The binder covered a surface of Rhabditida major sperm protein made up of strands, neighbouring loops and a short stretch of helix, where exposed backbone lay among hydrophobic and charged side chains.

Target sequence: MAQSVPPGDIATQPGTKIVFNAPYDDKHTYHIKVTNSSARRIGWAFKTTNMKRLGVDPAAGVLDPKENALIAVSCDAFAYGQEDTNNDRVTIEWTNTPDGAAKQFRREWFQGDGMVRRKNLPIEYNP

Starting design, a helical minibinder of 94 residues: SSSREERAFYLLLKLAGEDYVEEYEEFKKKGKGSFEDFAKSMAPDAKTFLKRLVQQSRVYLLTDKDLSEEEEKEYEEAINELEKFLKEKYGIEV

A model of the two together, with the target as the first chain:
């Protein structure tokens, strides 16, 4: 059995952080574009650090090489300046799909021997 | 039943983190509210929090390699229970 191949790169737009802008008295939604820059099909999943404030939709999926997905990242209204936001971030994790797997997300892909890569996108809240 | 749904909810809060469980226990001590009333207090409405909980629970299951097969099955059943609840009550596919 061949050793697991590490997943190749992805690209995100925005590439380094997600920025929400005041006022924070209503819901904000920004889309992240995730592109599979690698030569292999990947399974991907998004985590947030704070379900009270942050949502993602969709939270998981599959991408063929060079394919992209738009993920809505949302922030609920909150008391800006009073609540601690310093740890707010989303994290994408991704892994290669098994050879011959159907193009449908399978939980088992992250639980096997395959390597999982991770990218953090911190969230910045402009005043 | 609502009892089965609440047990599923509680289990997924536990998967998401002890801080959420502590908040829910505090909520229950203060009176009489359903898990939906608690969810409504955590987000703009109950369906929003519940949808997030189900979605993030799937991600936690995907990425937590320390769970036993039995624990994974329990959490997966809880996810399925809340998915069914969301579809039946709110018309939401998760």
């Amino acid at each position: 059995m061949a050793q697991s191949v590490p997943p190749g790169d992805i690209a995100t737009q925005p590439g380094t952080k997600i920025v929400f802008n005041a006022p924070y008295d209503d819901k904000h939604t920004y889309h992240i574009k995730v592109t599979n820059s690698s030569a292999r099909r990947i399974g991907w999943a998004f985590k947030t650090t704070n379900m009270k404030r942050l949502g993602v939709d969709p939270a998981a999926g599959v991408l063929d090489p060079k394919e992209n997905a738009l993920i809505a990242v949302s922030c609920d209204a909150f008391a800006y300046g009073q609540e601690d936001t310093n740890n707010d971030r989303v994290t994408i994790e991704w892994t290669n799909t098994p050879d011959g797997a159907a193009k449908q997300f399978r939980r088992e892909w992250f639980q096997g021997d395959g390597m999982v890569r991770r990218k953090n996108l911190p969230i910045e809240y402009n005043p | 039943s609502s009892s089965r749904e609440e047990r599923a909810f509680y289990l997924l809060l536990k998967l998401a983190g002890e801080d959420y469980v502590e908040e829910y226990e505090e909520f229950k001590k203060k009176g009489k509210g359903s898990f939906e009333d608690f969810a409504k207090s955590m987000a703009p409405d109950a369906k929003t929090f519940l949808k997030r909980l189900v979605q993030q629970s799937r991600v936690y299951l995907l990425t937590d390699k320390d769970l036993s097969e039995e624990e994974e099955k329990e959490y997966e059943e809880a996810i399925n229970e809340l998915e069914k609840f969301l579809k039946e009550k709110y018309g939401i596919e998760v």

Binder helix 3 initially ran across the target from M51 and D76, past K47, to F105 and R107, with helices 1, 2 and 4 adding contacts. All structures described here, and all gains, losses and neutral effects, were computational estimates rather than measurements. Each variant was made from the best design so far and compared with it, and mutations were carried forward only where stated.

## Variant 1: E76W

Binder E76, in helix 4, formed a salt bridge with target R107. The E76W variant was predicted to bind less tightly than the starting design. It could not be placed reliably on the target, but exchanging a carboxylate for a bulky, neutral ring presumably cost the charge pairing.

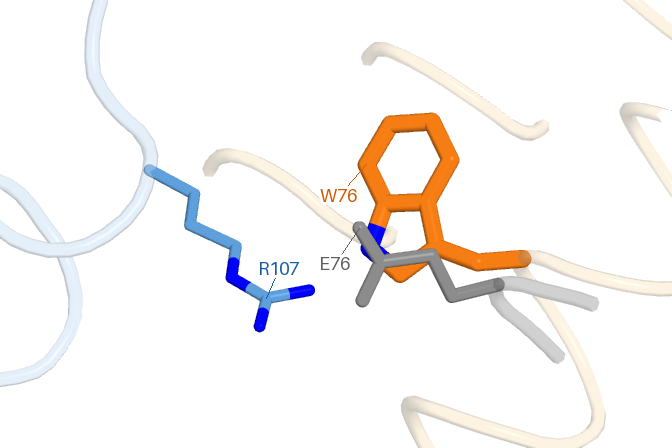
E76W beside target R107, with the old side chain gray, the new one orange and target residues blue. Only one of the repeated predictions is pictured each time, with dashes for its possible hydrogen bonds; some don't hold up in repeat predictions, and the text doesn't count them.

## Variant 2: F35Y

Binder F35, in helix 2, made no consistent contact with the target. Upon mutation to tyrosine, the complex was predicted to form more readily, and F35Y was carried forward. Y35 also lacked a stable target contact, so the interface did not explain the gain.

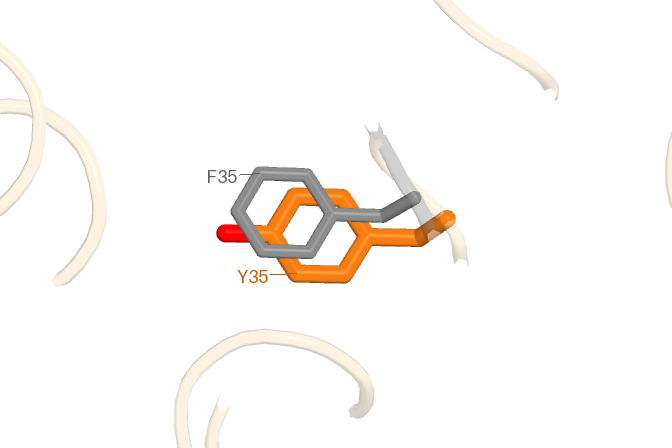
F35Y, with no target residue near enough to be drawn.

## Variant 3: R52I

Binder R52, in helix 3, hydrogen-bonded to the backbone of target M51 and L54, lay against both and G55, and formed a salt bridge with D76. In the predictions, the R52I mutant looked like a large step backward. No dependable binding mode emerged, probably because isoleucine lacks the reach, charge and hydrogen-bond donors of arginine.

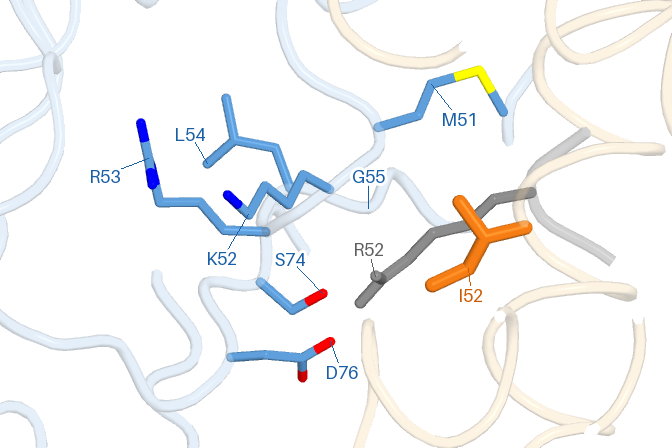
R52I with target M51, L54, G55 and D76.

## Variant 4: E76K

E76K reversed the charge of the helix 4 glutamate that rested against target R107 in a salt bridge. This variant was computed to bind less tightly than the best design so far. Its placement was uncertain, although lysine would be expected to repel the arginine.

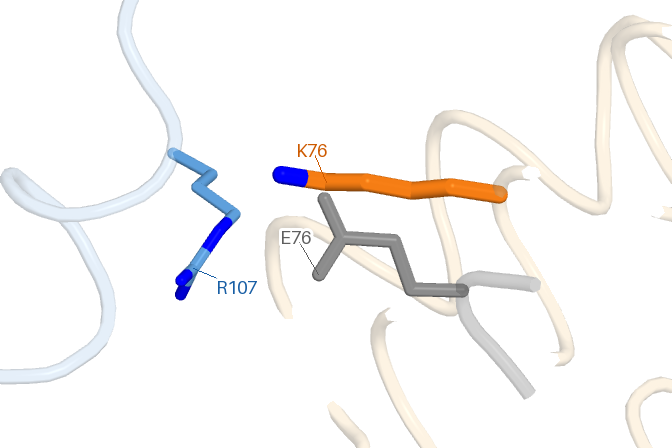
E76K next to target R107.

## Variant 5: Y20L

Binder Y20, in helix 1, contacted target M51 and K52 and hydrogen-bonded to the M51 backbone. With leucine in its place, the modelled complex formed much less readily. The new contacts could not be assigned, and the loss of the ring, the hydroxyl or both may have been responsible.

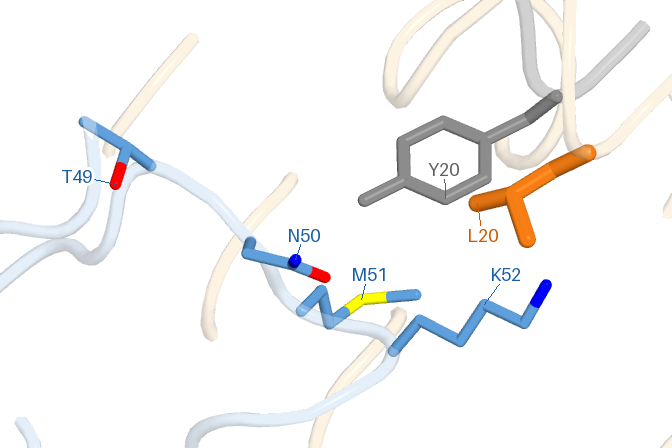
Y20L beside target T49, N50, M51 and K52.

## Variant 6: A43L

Binder A43, in the loop after helix 2, only grazed target D76. The A43L mutant appeared to be a major setback for predicted binding. No reliable arrangement was found; a larger nonpolar side chain may have crowded the aspartate or distorted the binder loop.

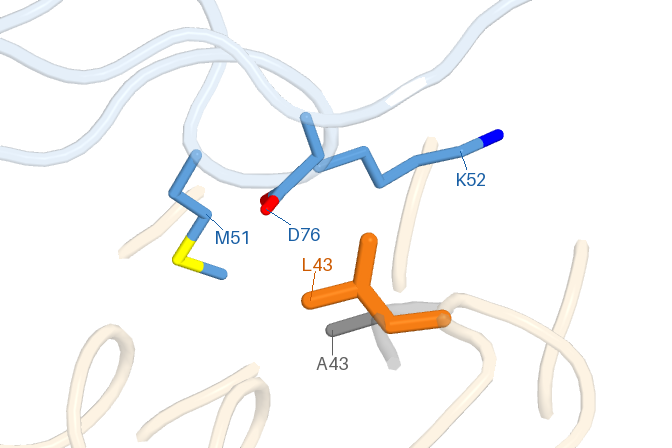
A43L near target M51, K52 and D76.

## Variant 7: Q56T

Binder Q56, in helix 3, hydrogen-bonded to the backbone of target F46 and T48 and touched K47 and M51. The Q56T variant was predicted to bind far less tightly than the best design so far. Its geometry remained unresolved, but threonine, although polar, was probably too short to bridge the backbone groups reached by the glutamine amide.

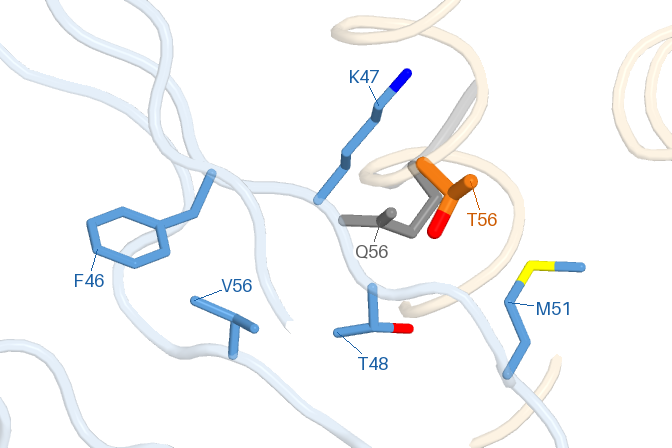
Q56T with target F46, K47, T48 and M51.

## Variant 8: A43Y, Q56I and R58W

Binder A43 lightly brushed target D76, Q56 bonded to the F46 and T48 backbone, and R58, in helix 3, had no persistent target partner. Upon the combined A43Y, Q56I and R58W mutations, the complex was computed to form far less readily. No trustworthy placement resulted. Losing the Q56 amide and enlarging residue 43 were both plausible causes, given the earlier variants, but the effects could not be separated.

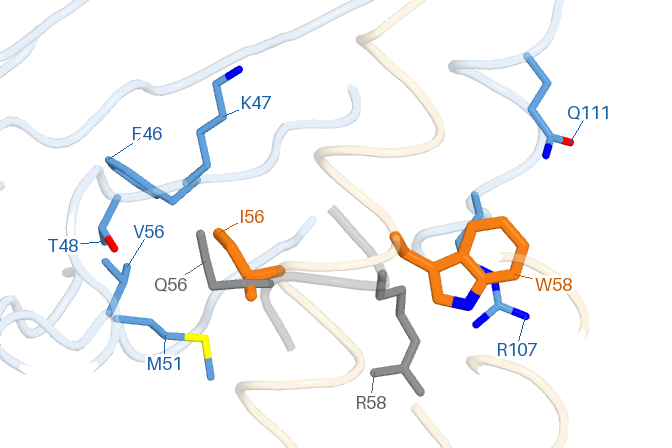
Q56I and R58W with target F46, K47, T48, M51, R107 and Q111.

## Variant 9: L62Y

Binder L62, in helix 3, sat against target F105 and R107. The L62Y mutant looked essentially neutral in the predictions and was not retained. Y62 kept the same partners, while binder K65 gained a contact with target Q111. This patch seemed to accept either an aliphatic or an aromatic side chain.

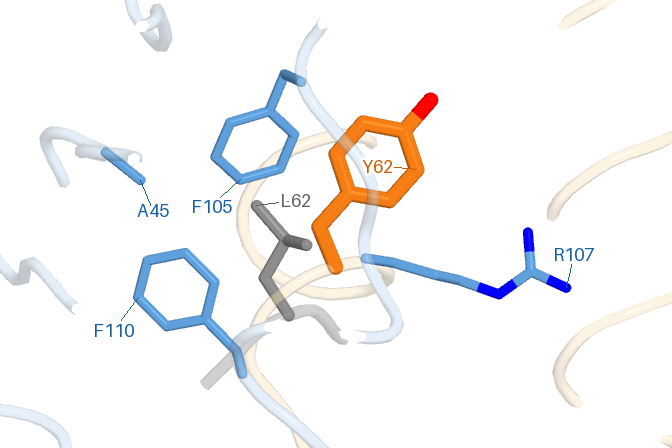
L62Y beside target A45, F105, R107 and F110.

## Variant 10: L53E

Binder L53, in helix 3, leaned on target M51. The L53E variant was modelled as binding much more weakly than the best design so far. It had no well-defined position on the target, possibly because burying a carboxylate against methionine strips away water without supplying a countercharge.

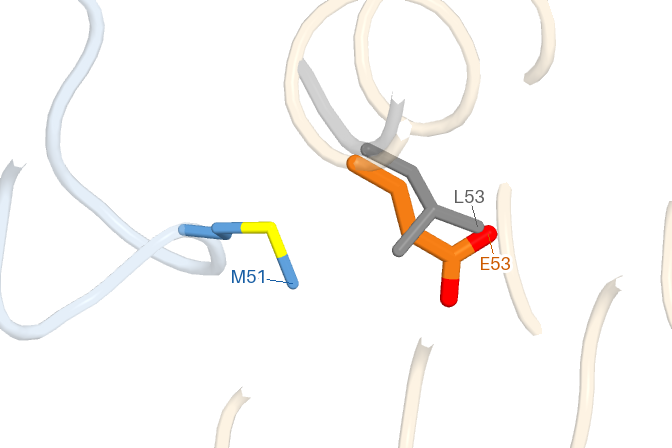
L53E next to target M51.

## Variant 11: E76H

E76H replaced the helix 4 glutamate paired with target R107. Upon this mutation, the complex was predicted to form less readily. The histidine's contacts were uncertain. As tryptophan and lysine had also fared worse, loss of the negative charge was the simplest shared explanation.

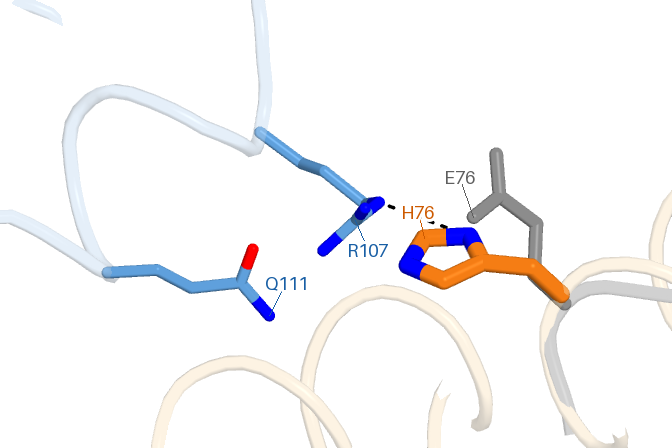
E76H with target R107 and Q111.

## Variant 12: E23D

Binder E23, in helix 1, formed a salt bridge with target K52. By computation, the E23D mutant looked like a step backward. D23 made only marginal contact with K52, suggesting that aspartate, one methylene shorter, kept a suitable charge but lacked the reach.

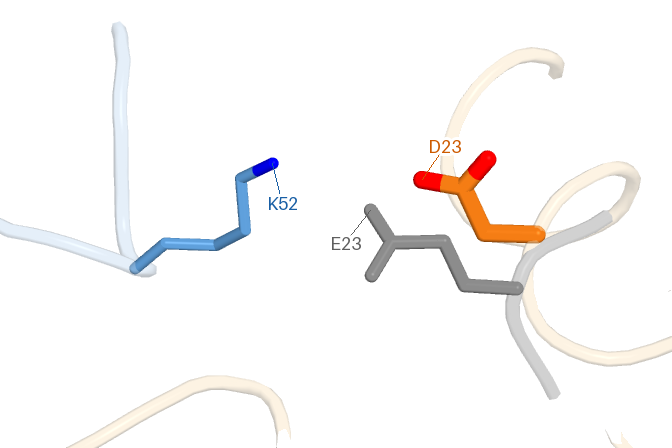
E23D beside target K52.

## Variant 13: E23K

E23K put a positive charge in place of the same binder glutamate, the salt-bridge partner of target K52. The variant was predicted to bind far less tightly than the best design so far. No bound arrangement could be trusted; repulsion between the lysines may have compounded the loss of the ion pair.

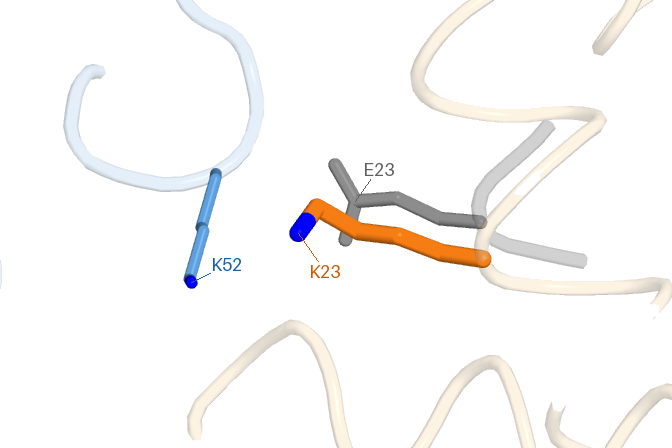
E23K near target K52.

## Variant 14: Y60H

Binder Y60, in helix 3, lay against target K47. Upon mutation to histidine, the modelled complex formed more readily, and Y60H was kept alongside F35Y. H60 still touched K47. Elsewhere, binder D64 gained a backbone hydrogen bond to target Q111, binder E72 exchanged its hydrogen bond to Q111 for packing against target R107, and binder V59 lost contact with target A45. The smaller ring may have let this end of the interface settle differently.

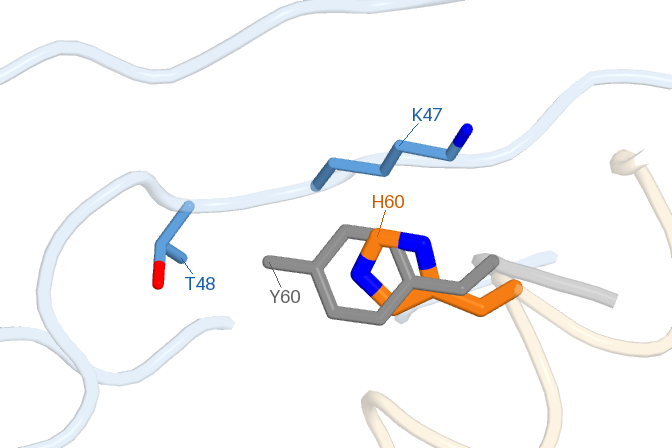
Y60H with target K47 and T48.

## Variant 15: E23L

Binder E23 still formed its salt bridge with target K52 in the updated design. The E23L mutant looked like a large loss in predicted binding. Its contacts could not be established, but leucine cannot pair with lysine, and all the substitutions here were consistent with a preference for a long acidic side chain.

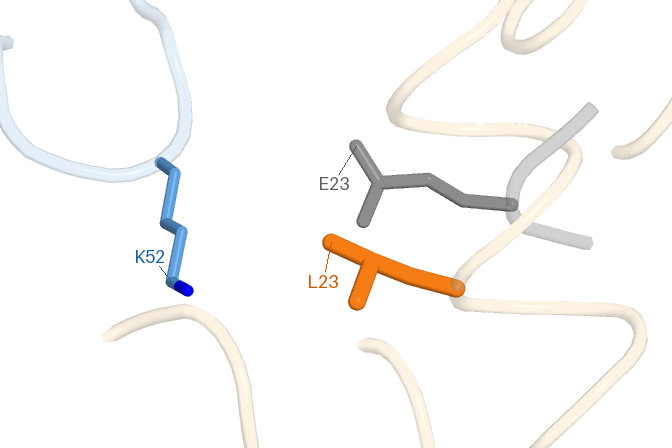
E23L next to target K52.

## Variant 16: A16V, D19K and K65R

In binder helix 1, A16 scarcely reached target M51 and D19 had no regular partner, while K65, in the loop after helix 3, hydrogen-bonded to the backbone of target G112 and G114. The variant combining A16V, D19K and K65R was predicted to bind more tightly than the best design so far, and all three mutations were carried forward.

V16 now pressed against target M51, K19 hydrogen-bonded to the backbone of target T49, and R65 added the target F110 backbone to the lysine's former partners. Binder V59 regained target A45, and binder D64 formed a salt bridge with target K47. Fuller packing and added hydrogen bonding probably helped, but no mutation could be credited individually.

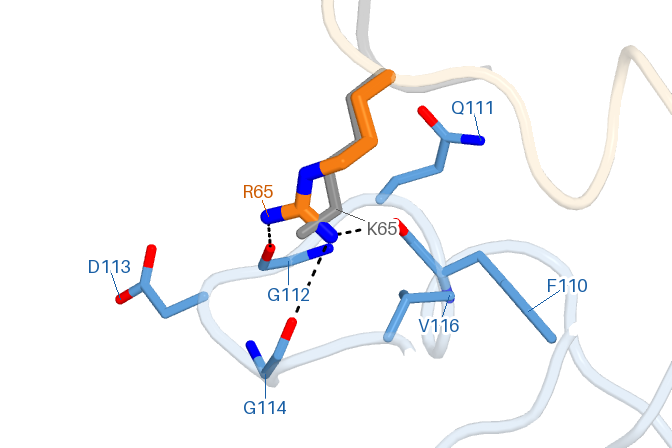
K65R beside target F110, Q111, G112, D113 and G114.

## Variant 17: L53F

L53F placed an aromatic ring at the helix 3 position where leucine contacted target M51. Upon this mutation, the complex was computed to form more readily, and L53F was retained. F53 remained against M51, binder Y20 regained contact with target K52, and binder V59 again lost target A45. Together with L53E, this suggested that the methionine favored a broad nonpolar partner.

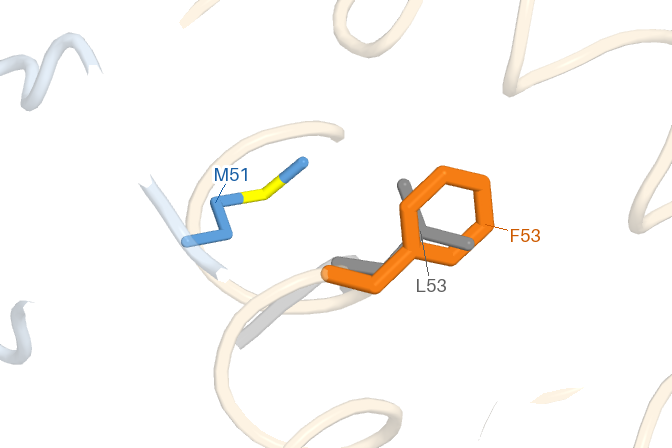
L53F with target M51.

## Final design and target preferences

The best design overall carried A16V, D19K, F35Y, L53F, Y60H and K65R. It was predicted to bind far better than the starting design, and its interface was modelled with confidence.

Final sequence: SSSREERAFYLLLKLVGEKYVEEYEEFKKKGKGSYEDFAKSMAPDAKTFLKRFVQQSRVHLLTDRDLSEEEEKEYEEAINELEKFLKEKYGIEV

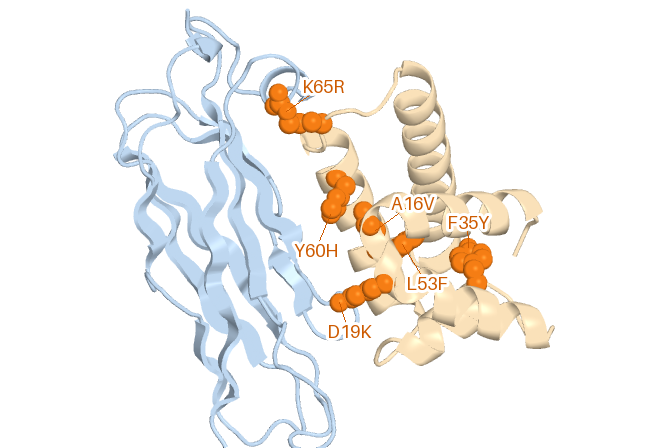
The final complex, with the target pale blue, the binder pale orange and side chains that differ from the start as orange spheres.

The predictions favored a hydrophobic cradle around target M51, built from binder V16, Y20, F49 and F53. They also favored long polar side chains able to reach exposed target backbone: R52 at M51 and L54, with its salt bridge to D76, and Q56 at F46 and T48. Binder K19 and R65 followed the same principle, although they were tested only together with V16. Beside target K47, histidine was preferred to tyrosine at binder position 60, whereas target F105 and R107 accepted leucine or tyrosine at position 62.

Glutamate was preferred at binder positions 23 and 76, near target K52 and R107, although neither salt bridge appeared in the final interface, where binder E72 paired with R107. The predictions argued against replacing those glutamates, shortening Y20, R52 or Q56, enlarging A43, or placing an acidic side chain at position 53.